# Side-chain changes in a minibinder against L-fucose mutarotase

A loop leucine was the most distinctive residue of the site on the target, L-fucose mutarotase from the Terrabacteria group, offering both its nonpolar side chain and its backbone to a 75-residue minibinder. All structures and effects on binding described here came from computation, and none was measured.

Target sequence: MLYGPMTHPQFLRALAAAGHGSKILLADANYPHTTGVNPRCELISLNLAPGLLDVSQVLDVLKRTIPIERAEIMTPAPDADPVEIPIHDEFRAALPGVEFGEISRWDFYDAAREENVGIIVATGEQRLYGNLLLTVGVRQPGE

Starting binder sequence: DETMRRTSEAVRKAVEEVVSEREIEEIIDAFEWLLEYFKNDEKTRRSLLEYASNASAQEIPRFYDSIMNFRALAQ

This is the structural model for those sequences.
Amino acid sequence: MLYGPMTHPQFLRALAAAGHGSKILLADANYPHTTGVNPRCELISLNLAPGLLDVSQVLDVLKRTIPIERAEIMTPAPDADPVEIPIHDEFRAALPGVEFGEISRWDFYDAAREENVGIIVATGEQRLYGNLLLTVGVRQPGE
Amino acid sequence: DETMRRTSEAVRKAVEEVVSEREIEEIIDAFEWLLEYFKNDEKTRRSLLEYASNASAQEIPRFYDSIMNFRALAQ
Repeated sequence: MLYGPMTHPQFLRALAAAGHGSKILLADANYPHTTGVNPRCELISLNLAPGLLDVSQVLDVLKRTIPIERAEIMTPAPDADPVEIPIHDEFRAALPGVEFGEISRWDFYDAAREENVGIIVATGEQRLYGNLLLTVGVRQPGE
Repeated sequence: DETMRRTSEAVRKAVEEVVSEREIEEIIDAFEWLLEYFKNDEKTRRSLLEYASNASAQEIPRFYDSIMNFRALAQ
């Protein structure tokens, strides 16, 4: 039996291996999905079409499946012109009670390549700076 | 559900000459599941229909794989 390159057994296996303190990257459409992560990171493709699925749609499902203790957003490089990034407000609203950190663009690539980033989810998110790096929290007994 | 019927029709037309009837049914089931998941998100439902209506026979199986990954996460 052949599964496609991004089959659901792969996704379930990666999530089962994602313990407390490991990280999951929800990557926008501009992120270099294959070269911007460490070689052991599992790539899960949820980029059906431009804008679909977007990061918020994936986050909505993921946050009900795993505990999230921290979120880190990508900010523009220090020398870039200031821009408003409304998707970050959307992420904060979606994760009440979750600690947020900000990582500038180039440092974000370094953070995403760290060994504890085990999963990258490719999305169709078209809004700039839509990358979201999530830290898996502690599961409660009986969960 | 008119969006679901039209999407299923578009998917069938896109792949009917290149995959078996069983595969068509599996692919349609995945798209129908996704449309039901987004039953209260009309913008997303319209985008899915538009995409299915314009997708090539090669694109549809890749979408099936991505839908099944999302379904596994959602269940």

That leucine, target L48, was touched by binder F63, S66 and I67 in helix 4, and its backbone was hydrogen bonded to binder Y51 in helix 3. Further along helix 4, F70 and L73 lay against a largely nonpolar patch that included target F11, L46, L53 and V61. Helix 2 met target Q57 and R64. The binder had its own L48, which rested on target L52.

Each mutant was made from, and compared with, the best design at that point, called the template.

## The nonpolar patch and its surroundings

The pair F70->K and L73->A greatly decreased predicted affinity. In the template, F70 lay against target L46, L53 and V61, while L73 met target F11, V61 and T65. The mutant could not be placed reliably on the target, so its contacts were unknown. A charge facing nonpolar residues and a gap left by alanine were both plausible costs, but their effects could not be separated.

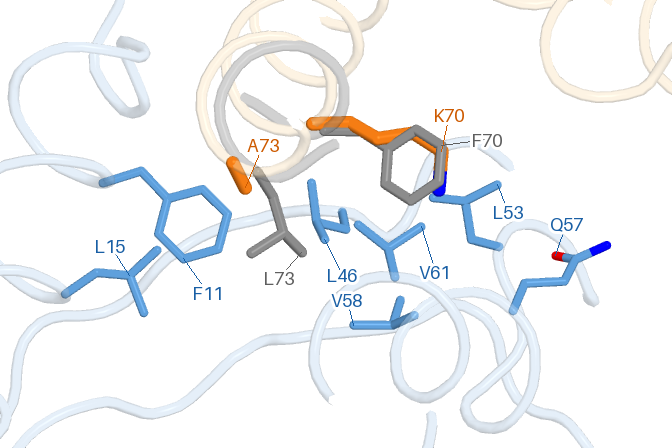
Binder L73->A and F70->K laid onto the template's pose near target F11, L46, L53 and V61, with old side chains in gray, new ones in orange and target residues in blue. Each close-up shows one of several predicted models, with close polar atoms joined by dashes; only those that persist from model to model count as bonds in the text.

E9->R was predicted to be tolerated, with essentially no effect on binding. Neither side chain at this helix 1 position made a lasting contact with the target, which probably explained the indifference to a charge reversal. A hydrogen bond from the backbone of binder L73 to target T65 disappeared at no evident cost. The template was kept.

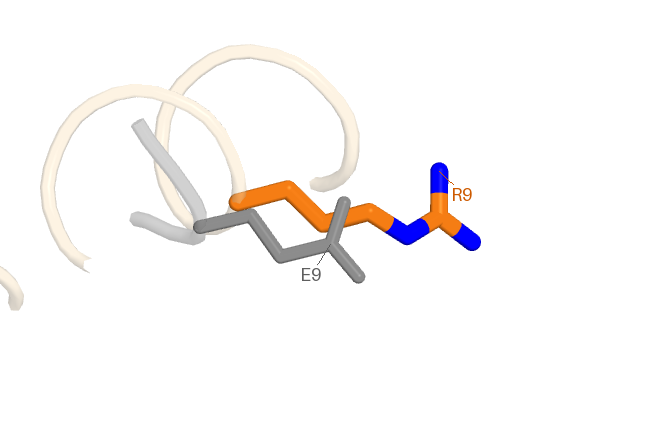
Binder E9->R, with no target residue near enough to be drawn.

The mutant carrying F38->H and Y51->L was expected to be a much weaker binder. F38 in helix 2 had covered target L53 and Q57, and Y51 had touched target A49 while bonding to the backbone of target L48. No dependable arrangement of the complex emerged. Histidine is more polar than phenylalanine, and leucine lacks tyrosine's ring and hydroxyl, so either change could have contributed.

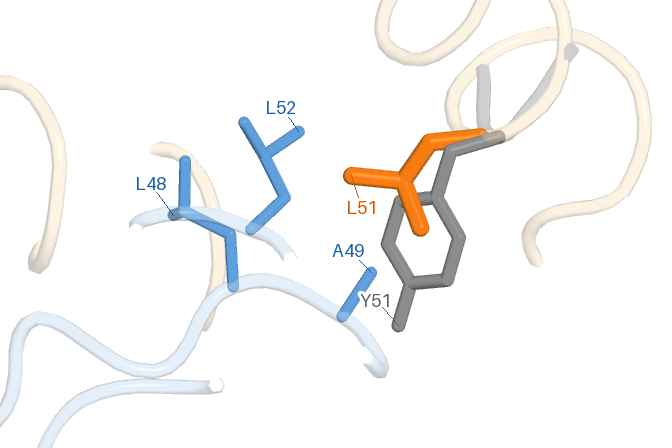
Binder Y51->L superimposed on the template's pose beside target L48, A49 and L52.

Together, D41->N and F70->H were predicted to be severely damaging. D41, in a binder loop, had only grazed target Q57, whereas F70 had sat among target L46, L53 and V61. The mutant's position on the target was uncertain. A polar imidazole in these nonpolar surroundings seemed the likelier cause, although it was not examined alone.

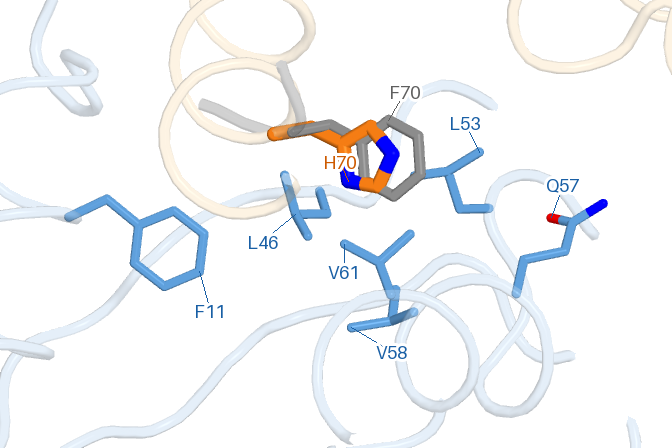
Binder F70->H laid onto the template's pose among target F11, L46, L53 and V61.

With L73->H alone, predicted affinity decreased sharply. The leucine had fitted against target F11, V61 and T65, and the histidine mutant gave no trustworthy complex. Here the loss could be assigned to one position. The two side chains are broadly similar in size, which suggested that histidine's polarity or flat shape suited the patch poorly.

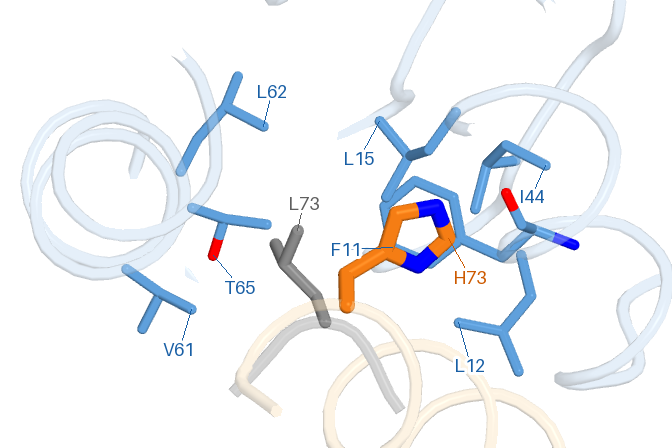
Binder L73->H overlaid on the template's pose near target F11, L15, V61 and T65.

Combining L48->D with F70->H gave what was expected to be a far weaker binder. The template's L48 had leaned on target L52 and its F70 on the nonpolar patch, but the new contacts could not be established. Both changes put polar groups where burial would probably cost them their hydration, and the aspartate's share of the loss remained unknown.

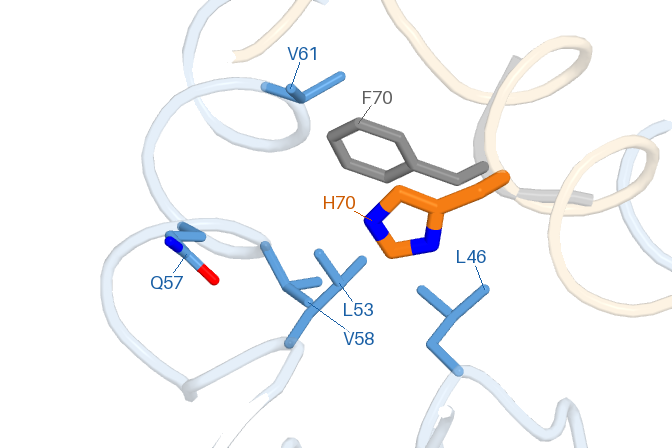
Binder F70->H placed on the template's pose, with target L46, L53, Q57, V58 and V61.

N69->H with A74->R was predicted to be highly damaging. N69 had hydrogen bonded to the backbone of target H8 and touched target I44, and A74 had sat against target V61. The mutant had no well-defined binding mode. Histidine may have failed to reproduce the amide's bonding geometry, or arginine may have been too large for alanine's place. The starting design remained the template.

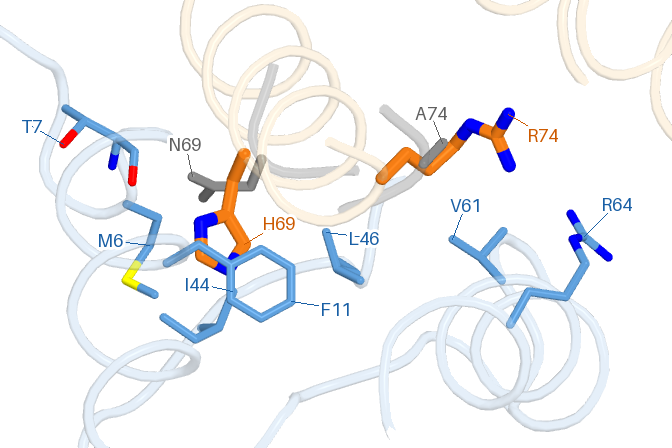
Binder N69->H and A74->R laid onto the template's pose near target M6, T7, I44, V61 and R64.

## The target's S45–L53 loop and the adjoining helix

S66->V greatly increased predicted affinity. The serine had hydrogen bonded to the backbone of target S45 and touched target L48. Valine gave up that bond and nestled against target L46, N47 and L48. Elsewhere, binder Y51 gained contact with target P50 and a hydrogen bond to its backbone, and binder R62 bonded to the backbone of target N47. A compact nonpolar side chain apparently fitted the loop better than a hydroxyl and may have helped seat its neighbours. This mutant became the template.

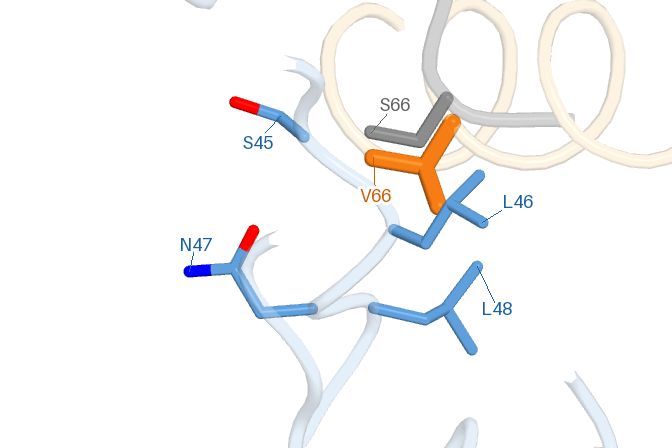
Binder S66->V beside target S45, L46, N47 and L48.

A large decrease in predicted affinity followed Y37->H and D41->M. Y37 had formed a hydrogen bond with target R64, and D41 had lain at the fringe of target Q57. The mutant could not be modelled in place with any certainty. The shorter histidine may have been unable to reach the arginine, though losing the aspartate could also have disturbed the binder's loop.

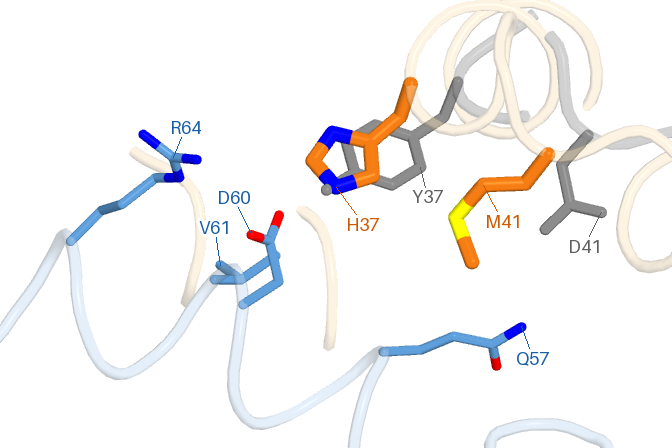
Binder Y37->H and D41->M with target Q57, D60, V61 and R64.

The single change I67->T was expected to make a much weaker binder. Isoleucine had pressed against target L48, whereas threonine held no persistent contact. Binder Y51 also lost its contacts with target A49 and P50, including the hydrogen bond, and a new bond between binder R62 and target N47 did not compensate. The larger, wholly nonpolar isoleucine therefore appeared to help hold this whole region against the loop.

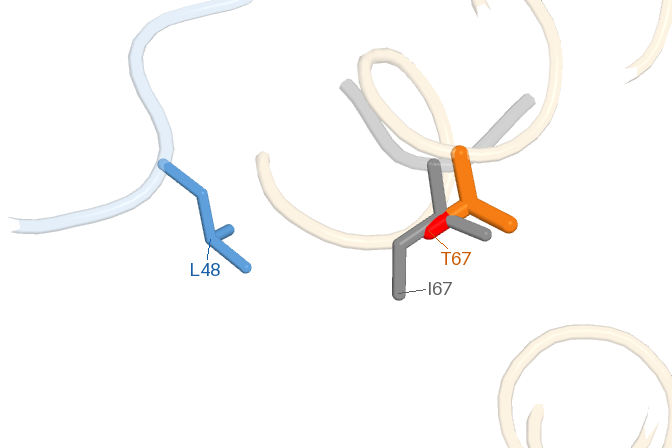
Binder I67->T next to target L48.

Y51->F decreased predicted affinity. The ring still lay on target A49, P50 and L52, but without a hydroxyl it could not bond to the backbone of target P50. Binder I67 also lost contact with target L48. One reading was that, when a large ring occupied this position, the hydroxyl helped to set it in a favourable orientation.

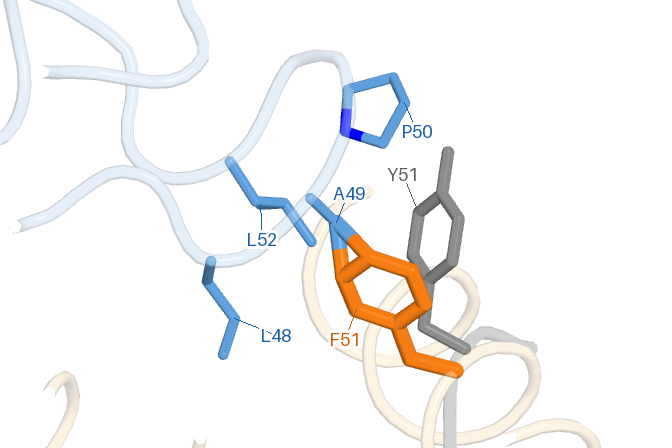
Binder Y51->F against target L48, A49, P50 and L52.

R62->M and V66->F were jointly predicted to be damaging. Arginine had hydrogen bonded to the backbones of target N47 and L48, while methionine merely brushed the latter. Phenylalanine kept valine's contacts with target L46 and L48, lost N47 and extended to L52 and L53. Some contacts appeared elsewhere, including a bond from binder D41 to target Q57, but binder Y51 parted from target P50 and binder F38 from target Q57. Either the missing arginine bonds or displacement by the bulky ring could have been responsible. The template still carried only S66->V.

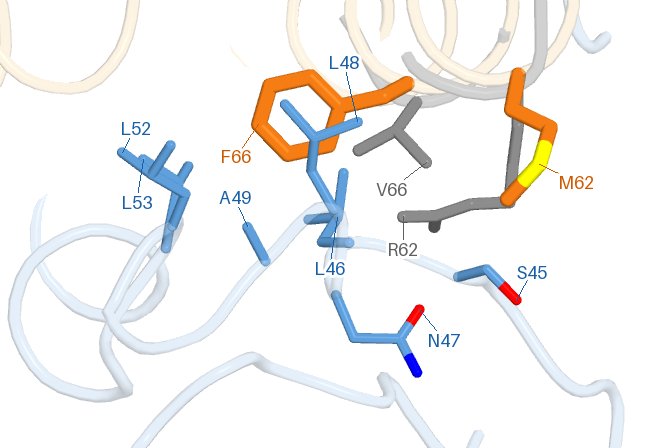
Binder V66->F and R62->M along target L46, N47, L48, L52 and L53.

The combination of S47->K and Y51->A was predicted to be advantageous. Serine had been in marginal contact with target L52, and lysine only skimmed target P50, G51 and L52. Alanine surrendered the tyrosine's packing and hydrogen bond, retaining faint contact with target L48 and A49. These contacts did not explain the gain, and neither change could be credited alone. The tyrosine was evidently dispensable, at least alongside K47, and both changes were carried forward.

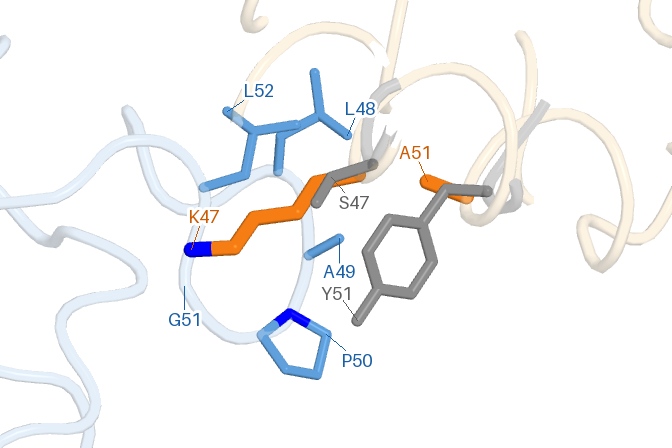
Binder Y51->A and S47->K beside target L48, A49, P50, G51 and L52.

## The rim of the interface and the outer surface

Predicted affinity increased with F63->M and D65->E. Methionine took over the phenylalanine's contact with target L48. Aspartate had just reached target G4, and glutamate had no stable partner. Binder V66 gained contacts with target S45 and N47 relative to the template, while binder L48 lost one with target L48. The flexible methionine might have let helix 4 settle against the loop, and glutamate generally favours helices more than aspartate does, but neither effect was isolated. Both changes entered the template.

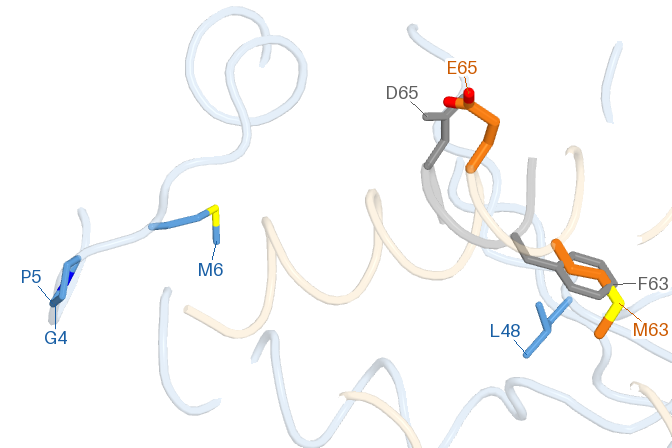
Binder D65->E and F63->M with target G4, P5, M6 and L48.

T3->I and D29->E left predicted affinity about the same. These positions, in helices 1 and 2, did not engage the target consistently before or after, so the new side chains presumably had little influence on the interface. Neither was retained.

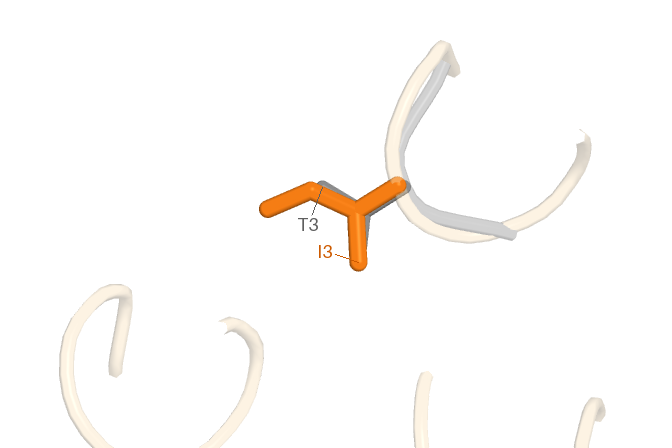
Binder T3->I, with no target residue close enough to appear.

The Q58->E mutant was expected to be neither a stronger nor a weaker binder. Although position 58 belonged to helix 4, neither glutamine nor glutamate maintained contact with the target, and the added charge apparently found no partner there. The template was unchanged.

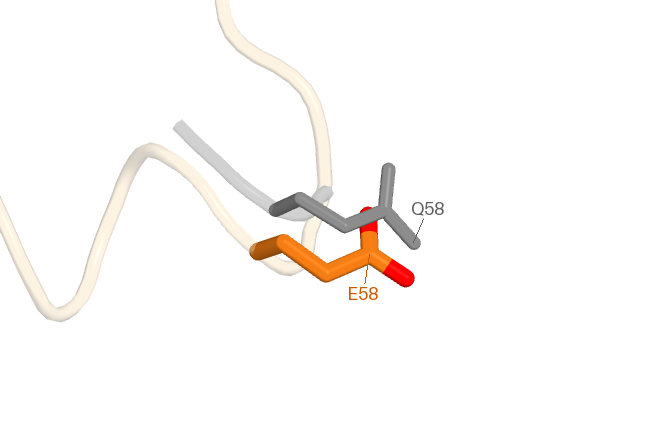
Binder Q58->E, with no target residue within drawing range.

## The C-terminal turns of helix 4

F70->V together with A72->L was predicted to be strongly damaging. Valine reached only target L53, losing the ring's contacts with target L46 and V61. Leucine at position 72 still touched target H8 but lacked alanine's main-chain hydrogen bond with target T7, and binder V66 lost target S45. New contacts from binder Y37, N69 and L73 to target V61, F11 and T65, respectively, did not make up the difference. Valine was probably too small to cover the patch, although A72->L may have shared the blame.

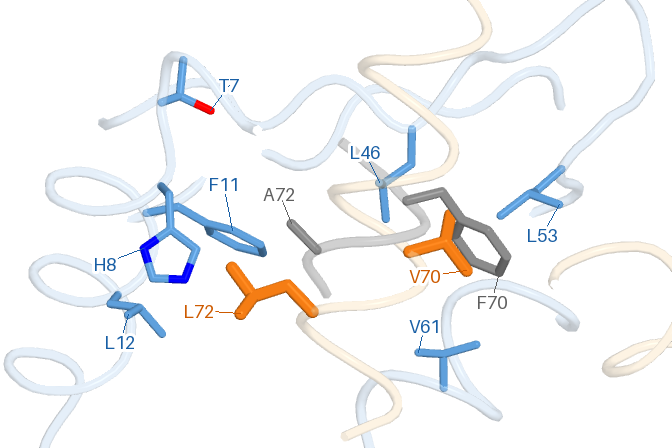
Binder A72->L and F70->V near target T7, H8, L46, L53 and V61.

With L48->I and L73->Y, the design was expected to be a far weaker binder. Isoleucine scarcely reached target L52, on which the leucine had rested. In this template L73 met target M6, H8, F11 and L46. Tyrosine kept F11 and L46, added target L15, V58, V61 and L62, and hydrogen bonded to the backbones of V58 and L62, while binder V66 lost target N47. The tyrosine's wider contacts thus gave no warning of the outcome. Its bulk may have strained the fit, or the loosened contact at position 48 may have been costly.

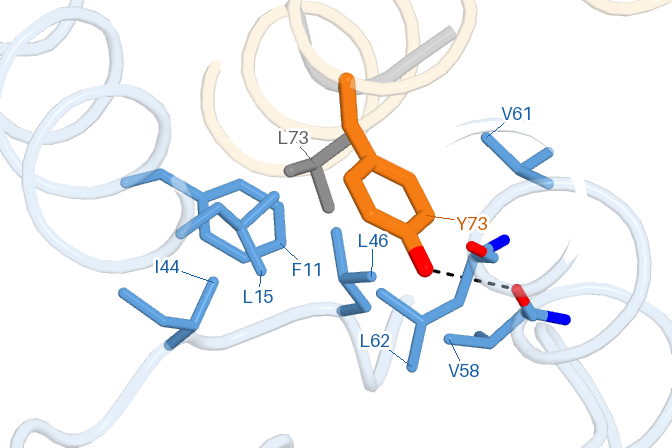
Binder L73->Y among target F11, L15, L46, V58, V61 and L62.

## The interface as a whole

The best design carried S47->K, Y51->A, F63->M, D65->E and S66->V. Its predicted affinity was far higher than that of the starting design, and its interface was modelled with confidence.

Final binder sequence: DETMRRTSEAVRKAVEEVVSEREIEEIIDAFEWLLEYFKNDEKTRRKLLEAASNASAQEIPRMYEVIMNFRALAQ

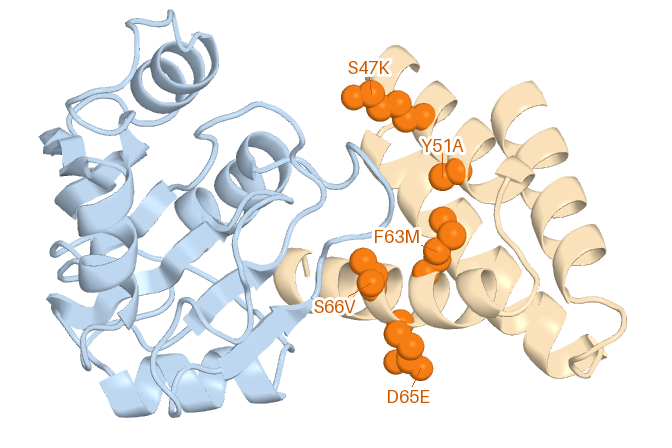
The whole final complex, with the target in pale blue, the binder in pale orange and the side chains that differ from the start as orange spheres.

The predictions favoured a binder whose helix 4 presented a well-fitted nonpolar face to the target's L46–L53 stretch and to its F11 and V61. Single changes gave the clearest evidence, supporting valine over serine at binder position 66, isoleucine over threonine at 67 and leucine over histidine at 73. A large nonpolar ring also seemed preferred at 70, since every mutant lacking F70 fared much worse, though each carried a second change.

Around this core, the favoured design placed nonpolar F38, L48 and M63 against target L53, L52 and L48, respectively, and kept small alanines at 72 and 74. Its polar side chains supplied hydrogen bonds: Y37 to target R64, T44 to target Q57, R62 to the backbones of target N47 and L48, and N69 to target H8 and the backbone of target S45. None of these binder positions was varied alone. At 51, tyrosine was preferred to phenylalanine, yet alanine paired with K47 did better still, while the changes at 3, 9, 29 and 58 made little difference.

Overall, the predictions argued against polar or charged side chains on the nonpolar face and against shrinking F70 or I67. More tentatively, they also disfavoured bulky aromatic rings in place of V66 or L73.